# Substitutions in a minibinder against a bacterial amino acid transporter

The target was an amino acid transporter from the Terrabacteria group: MQTDGTDAGEVHTVLDALTAAGCDAWIGGGWGVDALGGRRTPPHRDLDLAIAAEHEPAALQALGRLGYVVETDWRPVRVEVVAGGRGRVDLHRVTFDEAGDGRQAGPLWPKGCFTTGTIVGRPVGCISVEQQLLFHSGYEPRDVDRADLALLRSLTMP

The starting design was a 68-residue minibinder: MRRRTEAQREHAEAVERFARESRELQRQFKARMGLPAEDVTEIFRVLAQSVLGLTLEELVEIYRRARR

The predicted pose of the binder on its target:
Amino acid sequence: MQTDGTDAGEVHTVLDALTAAGCDAWIGGGWGVDALGGRRTPPHRDLDLAIAAEHEPAALQALGRLGYVVETDWRPVRVEVVAGGRGRVDLHRVTFDEAGDGRQAGPLWPKGCFTTGTIVGRPVGCISVEQQLLFHSGYEPRDVDRADLALLRSLTMP
Amino acid sequence: MRRRTEAQREHAEAVERFARESRELQRQFKARMGLPAEDVTEIFRVLAQSVLGLTLEELVEIYRRARR
Repeated sequence: MQTDGTDAGEVHTVLDALTAAGCDAWIGGGWGVDALGGRRTPPHRDLDLAIAAEHEPAALQALGRLGYVVETDWRPVRVEVVAGGRGRVDLHRVTFDEAGDGRQAGPLWPKGCFTTGTIVGRPVGCISVEQQLLFHSGYEPRDVDRADLALLRSLTMP
Repeated sequence: MRRRTEAQREHAEAVERFARESRELQRQFKARMGLPAEDVTEIFRVLAQSVLGLTLEELVEIYRRARR
């Protein structure tokens, strides 16, 4: 298997390191779509994580211990880290209000937008189908995005 | 055809509103920075959920910092 992007094994290594550091994280992006659908594991996806803003320093330290360094700094909203030969992780910062709704420089991450999915037989926290659809509506899709959207729409059964 | 619930209607409206707001922000950002349309599309694809709720001025500042 090629090591471009972040493979399923590295996803779990990263999540375990964050859990050990006391950092709750939820998978978004393409890995999040795979976690919700339970079927598809493309070999070359970045790992997109939503993380509480208060946990970000500890998360960066934990990832740093694995060899991840900042590649692109979009703070305060996002930071991209990379470890050569391991993977690529994108952290999205979320500030939670008293009601449990997440805020990030703007509108809500509504309570209930986080759920549980599965990657290679293990449960993982991830962003819900509905919230993924909302996030995907903000840009022109590529072919990979259209495939993800098709999967997400198939999961919105009544 | 099944009728939408209140929550489904609210979600659909939020999706339409976000898409519209994002398209307008893309137009404004393109004009402000003088970027080709495909570059703006790639920036918004990279930022994804992170663009949610940003003003033009916030986005310009974030982009300039990321380029340093």

Binder helix 1 lay along target residues E130 to G138. Helix 2 reached target Y139 and R142 and, with helix 3, flanked target W74. The loop between those two helices faced a largely aromatic pocket formed by target H92, W109 and F135.

All structures and outcomes here came from computer prediction, not from an experiment. Each trial was compared with the template, meaning the best design up to that point.

## Helix 1 and the surrounding contacts

In trial 1, S22A gave a far poorer predicted binder. The serine on helix 1 had rested against target G138 and hydrogen-bonded to its backbone. With alanine, the binder could not be placed reliably, which suggests that the missing hydroxyl was an important anchor.

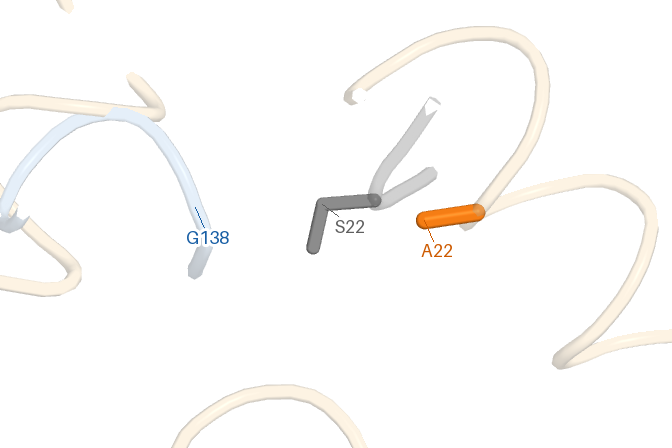
S22A beside target G138, overlaid on the template's pose, with the old side chain gray, the new one orange and the target blue. Throughout, dashed lines are the polar contacts of just the one model drawn; only those that persist from model to model count as bonds in the text.

Trial 2, A19S/G53E/Y63M, outperformed the starting design in silico and became the template. S19 added a hydrogen bond to the backbone of target S137, E53 extended from the loop onto target L108, and M63 kept the tyrosine's contact with target W74. Either new contact could have helped, and this trial did not separate them.

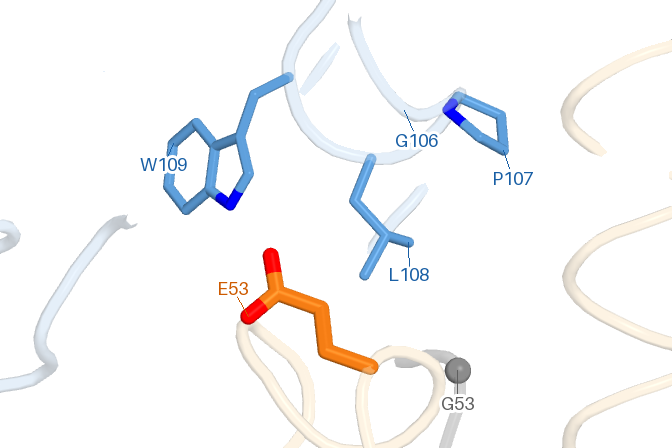
G53E beside target G106, P107, L108 and W109.

S22Y/R23T/I62K, in trial 3, was predicted to be very harmful. No dependable complex emerged. The substitutions replaced the small S22 with a bulky ring, removed R23's salt bridge to target E140, and put a charge where I62 had met target W74 and P76. Losing the serine may have been enough.

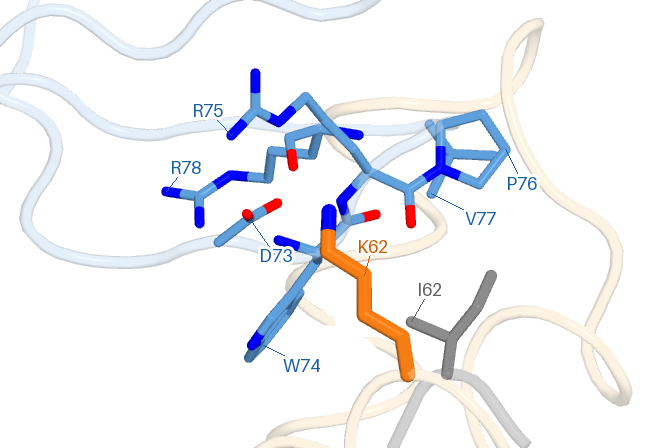
I62K on the template's pose, near target W74, R75 and P76.

Trial 4, H11D/F18A/R45Y/Q49G, underperformed badly in silico. H11 had bonded to the backbone of target E130, F18 had covered target L134 and F135, R45 had lain against target Y139 and R142, and Q49 had occupied the pocket. With all these side chains replaced, the binder's position became uncertain.

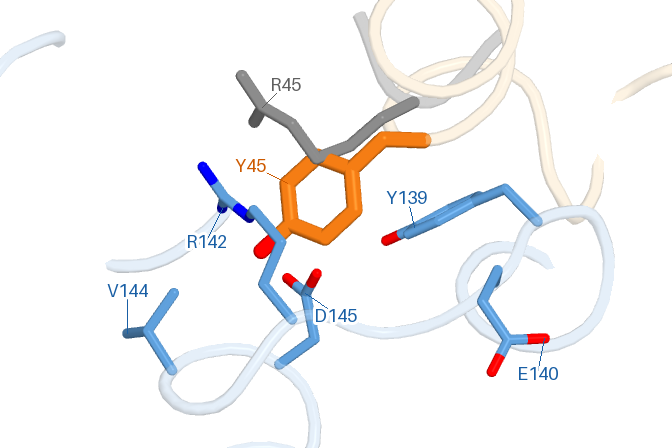
R45Y on the template's pose, near target Y139, R142 and D145.

In trial 5, Q26F/L52H/R65E/A66S was a much poorer predicted binder. Q26 and R65 had hydrogen-bonded to the backbone at target G138 and R75, respectively, while L52 touched target L108 and A66 grazed target W74. Neither phenylalanine nor glutamate offers a comparable hydrogen-bond donor, one possible reason that no convincing complex was predicted.

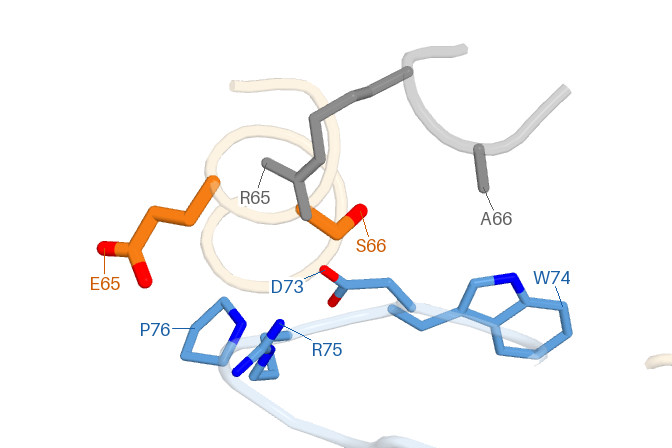
R65E/A66S on the template's pose, beside target D73 to P76.

Trial 6, Q8E/H11F/E42V/L47F, was predicted to be strongly harmful. Q8 and E42 had made little or no contact, so suspicion fell on losing H11's bond to target E130 or enlarging L47 beside target W74 and R78. There was no trustworthy structure to test either idea.

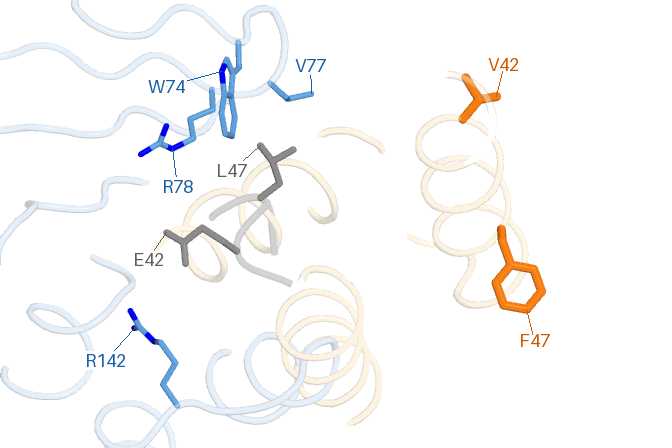
E42V/L47F on the template's pose, with target W74, V77, R78 and R142.

## The binder loop and the end of helix 2

In trial 7, the reversion E53G underperformed in silico. Glycine gave up the contact with target L108, and new bonds from binder R45 and V46 did not make up the difference. This supported a role for E53 in trial 2, perhaps because glutamate's methylene groups can lie against leucine while its charge stays exposed.

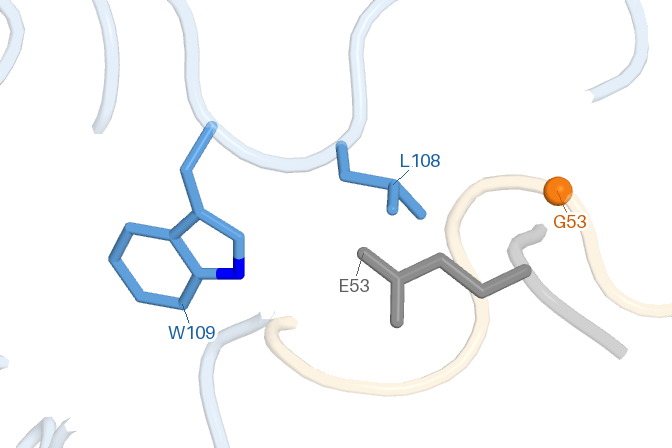
E53G beside target L108 and W109.

Trial 8, E42V/V46Q/E53K/I62F, produced a far poorer predicted binder. K53 left target L108 for the backbone of target R93, and F62 kept target W74 but lost P76. Q46 put a polar amide into valine's place against target W74 and R78, while V42 made no lasting contact. Binder R65 also lost its backbone partner, so the damage may have been cumulative.

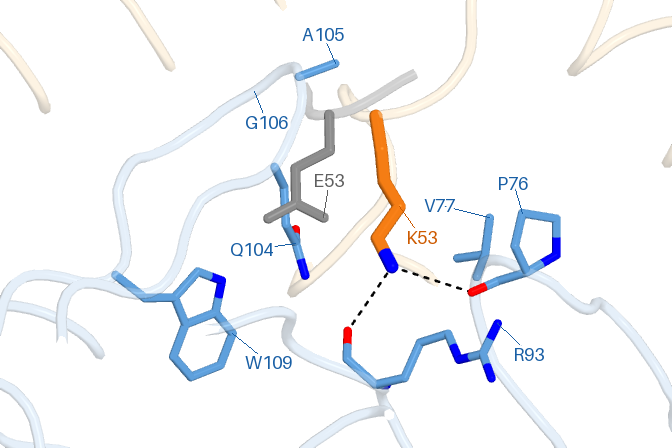
E53K among target R93, Q104, A105 and W109.

R23Y/L47R/A48L was predicted to be harmful in trial 9. R47 abandoned target W74 and R78 for a salt bridge with target D145, and L48 reached target H92 and W109. Y23 exchanged the salt bridge to target E140 for a backbone hydrogen bond. The binder shifted, and its Q49 lost target W109 and F135, so the new contacts apparently displaced more useful ones.

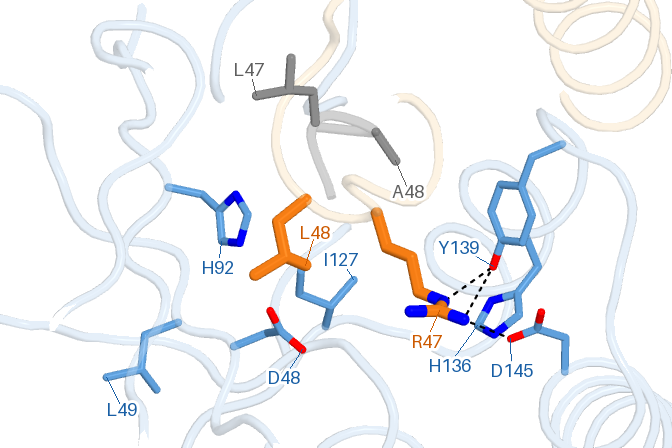
L47R/A48L near target H92, I127, Y139 and D145, with the old binder overlaid on the new pose.

In trial 10, S50I underperformed severely in silico. This loop serine had sat against target V77. Although isoleucine might seem a natural partner for valine, the variant found no reliable placement, suggesting that the loop could not accommodate a larger, branched, nonpolar side chain there.

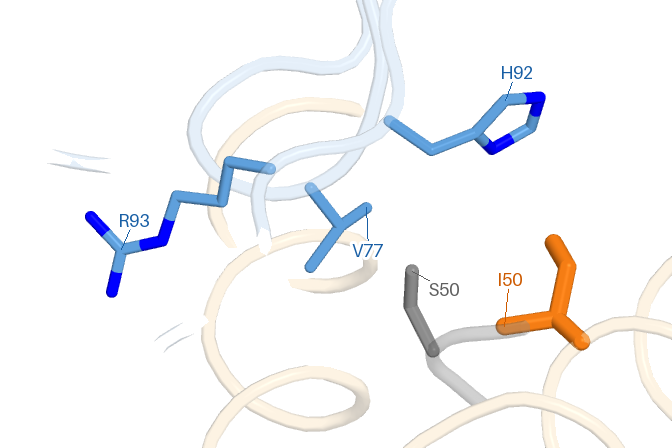
S50I on the template's pose, near target V77, H92 and R93.

Trial 11, Q49E, gave a poorer predicted binder. Glutamate touched target H92, W109 and F135 just as glutamine had, so the contacts did not explain the result. The cost of burying a negative charge among those rings was a plausible cause.

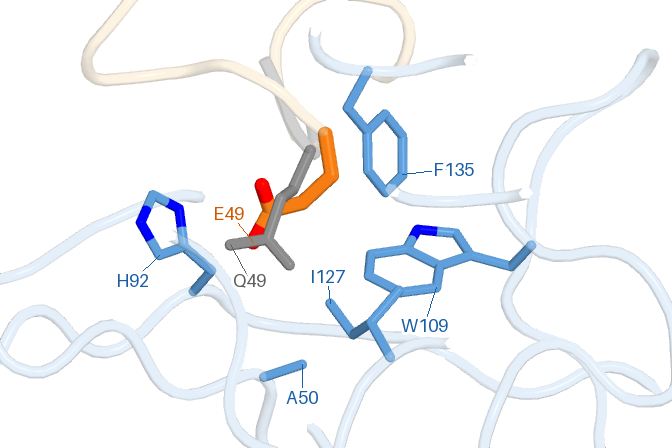
Q49E among target H92, W109, I127 and F135.

## The face of helix 1 against target L134

A14Y, in trial 12, underperformed in silico. Alanine had only brushed target L134, whereas tyrosine lay against it and hydrogen-bonded to the backbone of target P107. These contacts left the decline unexplained: a side chain that reaches more of the target need not improve a design.

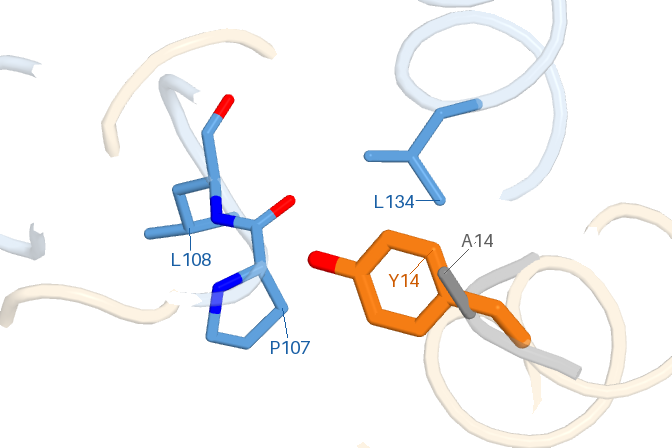
A14Y beside target P107, L108 and L134.

In trial 13, F18H was predicted to be helpful and was carried into the template. Histidine gave up target L108 and G138 but stayed against L134 and F135, adding hydrogen bonds to target S137 and the backbone of L134. A smaller, polar ring may have suited this mix of nonpolar side chains and exposed polar groups.

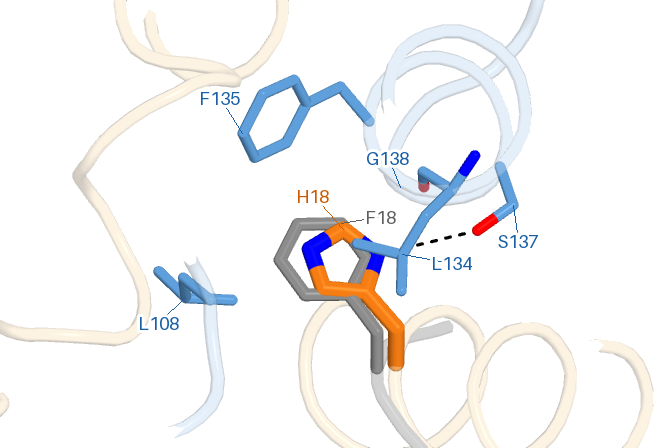
F18H beside target L134, F135, S137 and G138.

## Helices 2 and 3 and the aromatic pocket

Trial 14, R45Y/M63F/R65D, yielded a much poorer predicted binder. Y45 stayed against target Y139 and R142, but lacked the salt bridge that arginine made to target D145 in this template. D65 lost the bond to target R75's backbone, and although F63 held target W74, binder L47 slipped off it. Any relief from removing a positive charge near target R142 was apparently outweighed.

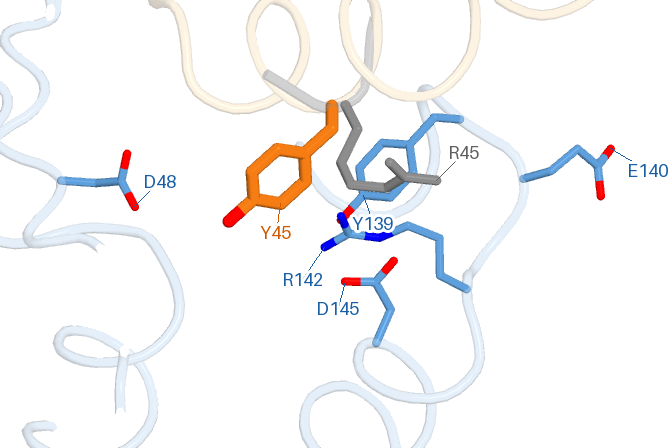
R45Y near target Y139, E140, R142 and D145.

In trial 15, V15I/F44K/R45K/E53N was predicted to be very harmful. V15 had touched target L134, F44 had skimmed target Y139, R45 had paired with target D145, and E53 had engaged target L108 and W109. Even though V15I and R45K were conservative, the combination left no credible complex from which to assign blame.

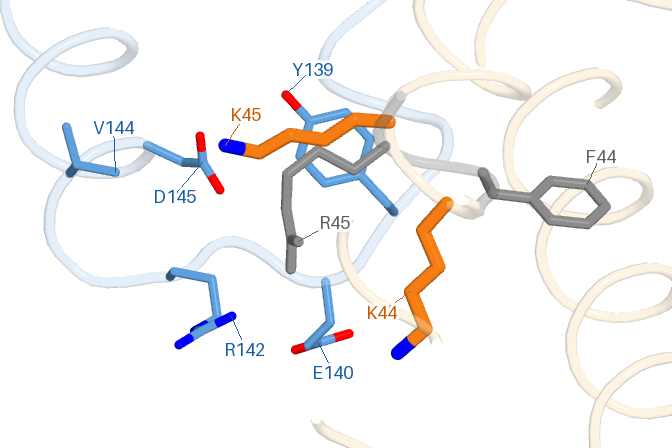
F44K/R45K near target Y139, R142 and D145.

Trial 16, S19Y/L54I/I62V, underperformed the template in silico. Y19 lost the hydrogen bond to target S137's backbone, the shorter V62 no longer reached target P76, and I54 kept target V77. Those losses, along with reduced packing in the pocket, may have outweighed new bonds from binder Q49 and S50 to the target backbone.

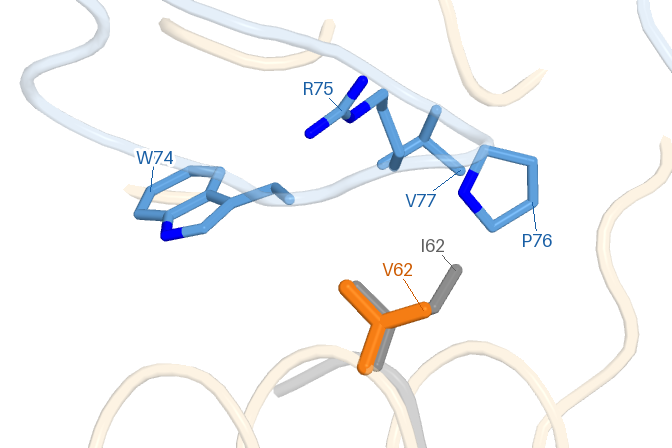
I62V beside target W74, R75, P76 and V77.

H18G/S19Y/V46Y/E53F made a far poorer predicted binder in trial 17. Y46 hydrogen-bonded to target W74 and E80, and F53 spread across target L108, W109 and F135. However, G18 and Y19 scarcely reached target S137, and binder Q26 lost its bond to target G138. Added aromatic contacts seemingly could not replace the hold of helix 1.

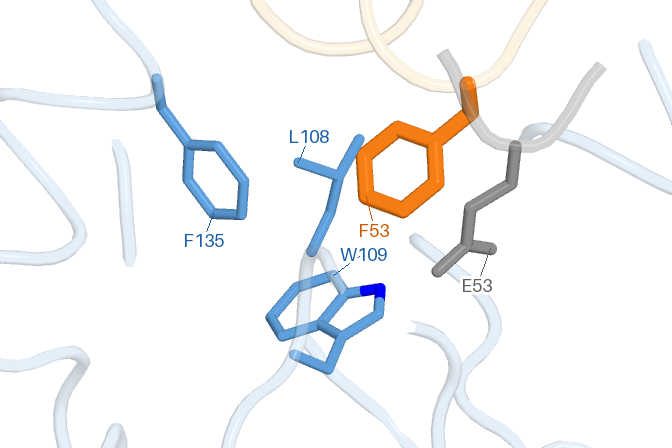
E53F against target L108, W109 and F135.

Trial 18, R17E/R23Y/Q49Y/I62L, gave a better predicted binder and became the template. Y49 retained glutamine's pocket contacts, extended to target G28 and I127, and gained hydrogen bonds with target G29 and W109. R23 had lacked a steady partner in the preceding template, whereas Y23 lay on target G138 and Y139 and bonded to the backbone of Y139 and E140. E17 stayed clear of the target, and L62 kept target W74 but not P76. The tyrosines were the likeliest contributors, though neither was tested alone.

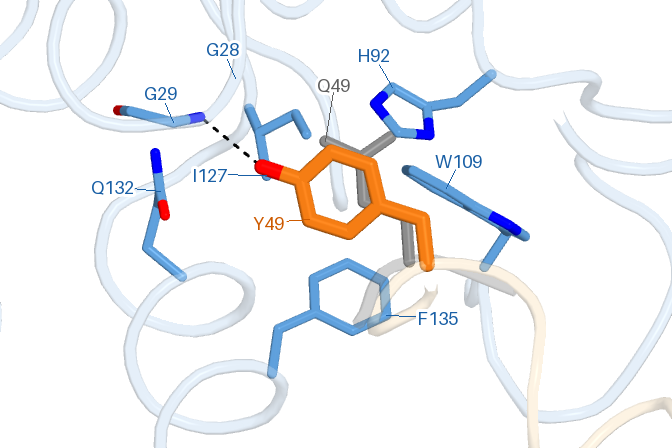
Q49Y among target G28, G29, H92, W109, I127 and F135.

## The whole interface

The best design came from trial 18 and was a far better predicted binder than the start. It carried R17E/F18H/A19S/R23Y/Q49Y/G53E/I62L/Y63M: MRRRTEAQREHAEAVEEHSRESYELQRQFKARMGLPAEDVTEIFRVLAYSVLELTLEELVELMRRARR

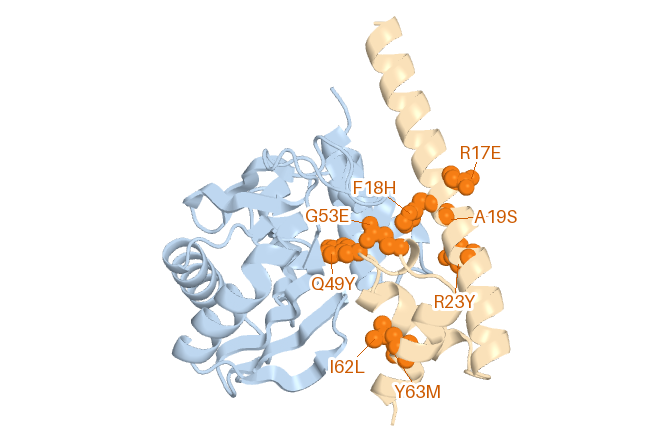
The final complex, with the target pale blue, the binder pale orange and side chains that differ from the start as orange spheres.

Along helix 1, the predictions favored side chains able to hydrogen-bond to the target backbone: H11 at target E130, and S19, S22, Y23 and Q26 along target S137 to E140. The evidence was clearest for S22. Histidine was preferred to phenylalanine at binder position 18, although only its packing against target L134 persisted in the final complex.

In the binder loop, they favored an uncharged pocket residue at 49, tyrosine in the best design, with a small serine at 50 and glutamate at 53 against target L108. Nonpolar V46, L47, L62 and M63 surrounded target W74, while R45 lay on target Y139 and R65 bonded to target R75's backbone. Support for these helix 2 and helix 3 positions came only from combined substitutions.

The predictions argued against removing the hydroxyl at binder position 22, placing an acid at 49, adding bulk at 14 or 50, or stripping the side chain from 53. More broadly, they tended to disfavor gaining contacts at the expense of helix 1's hydrogen bonds or the packing around target W74.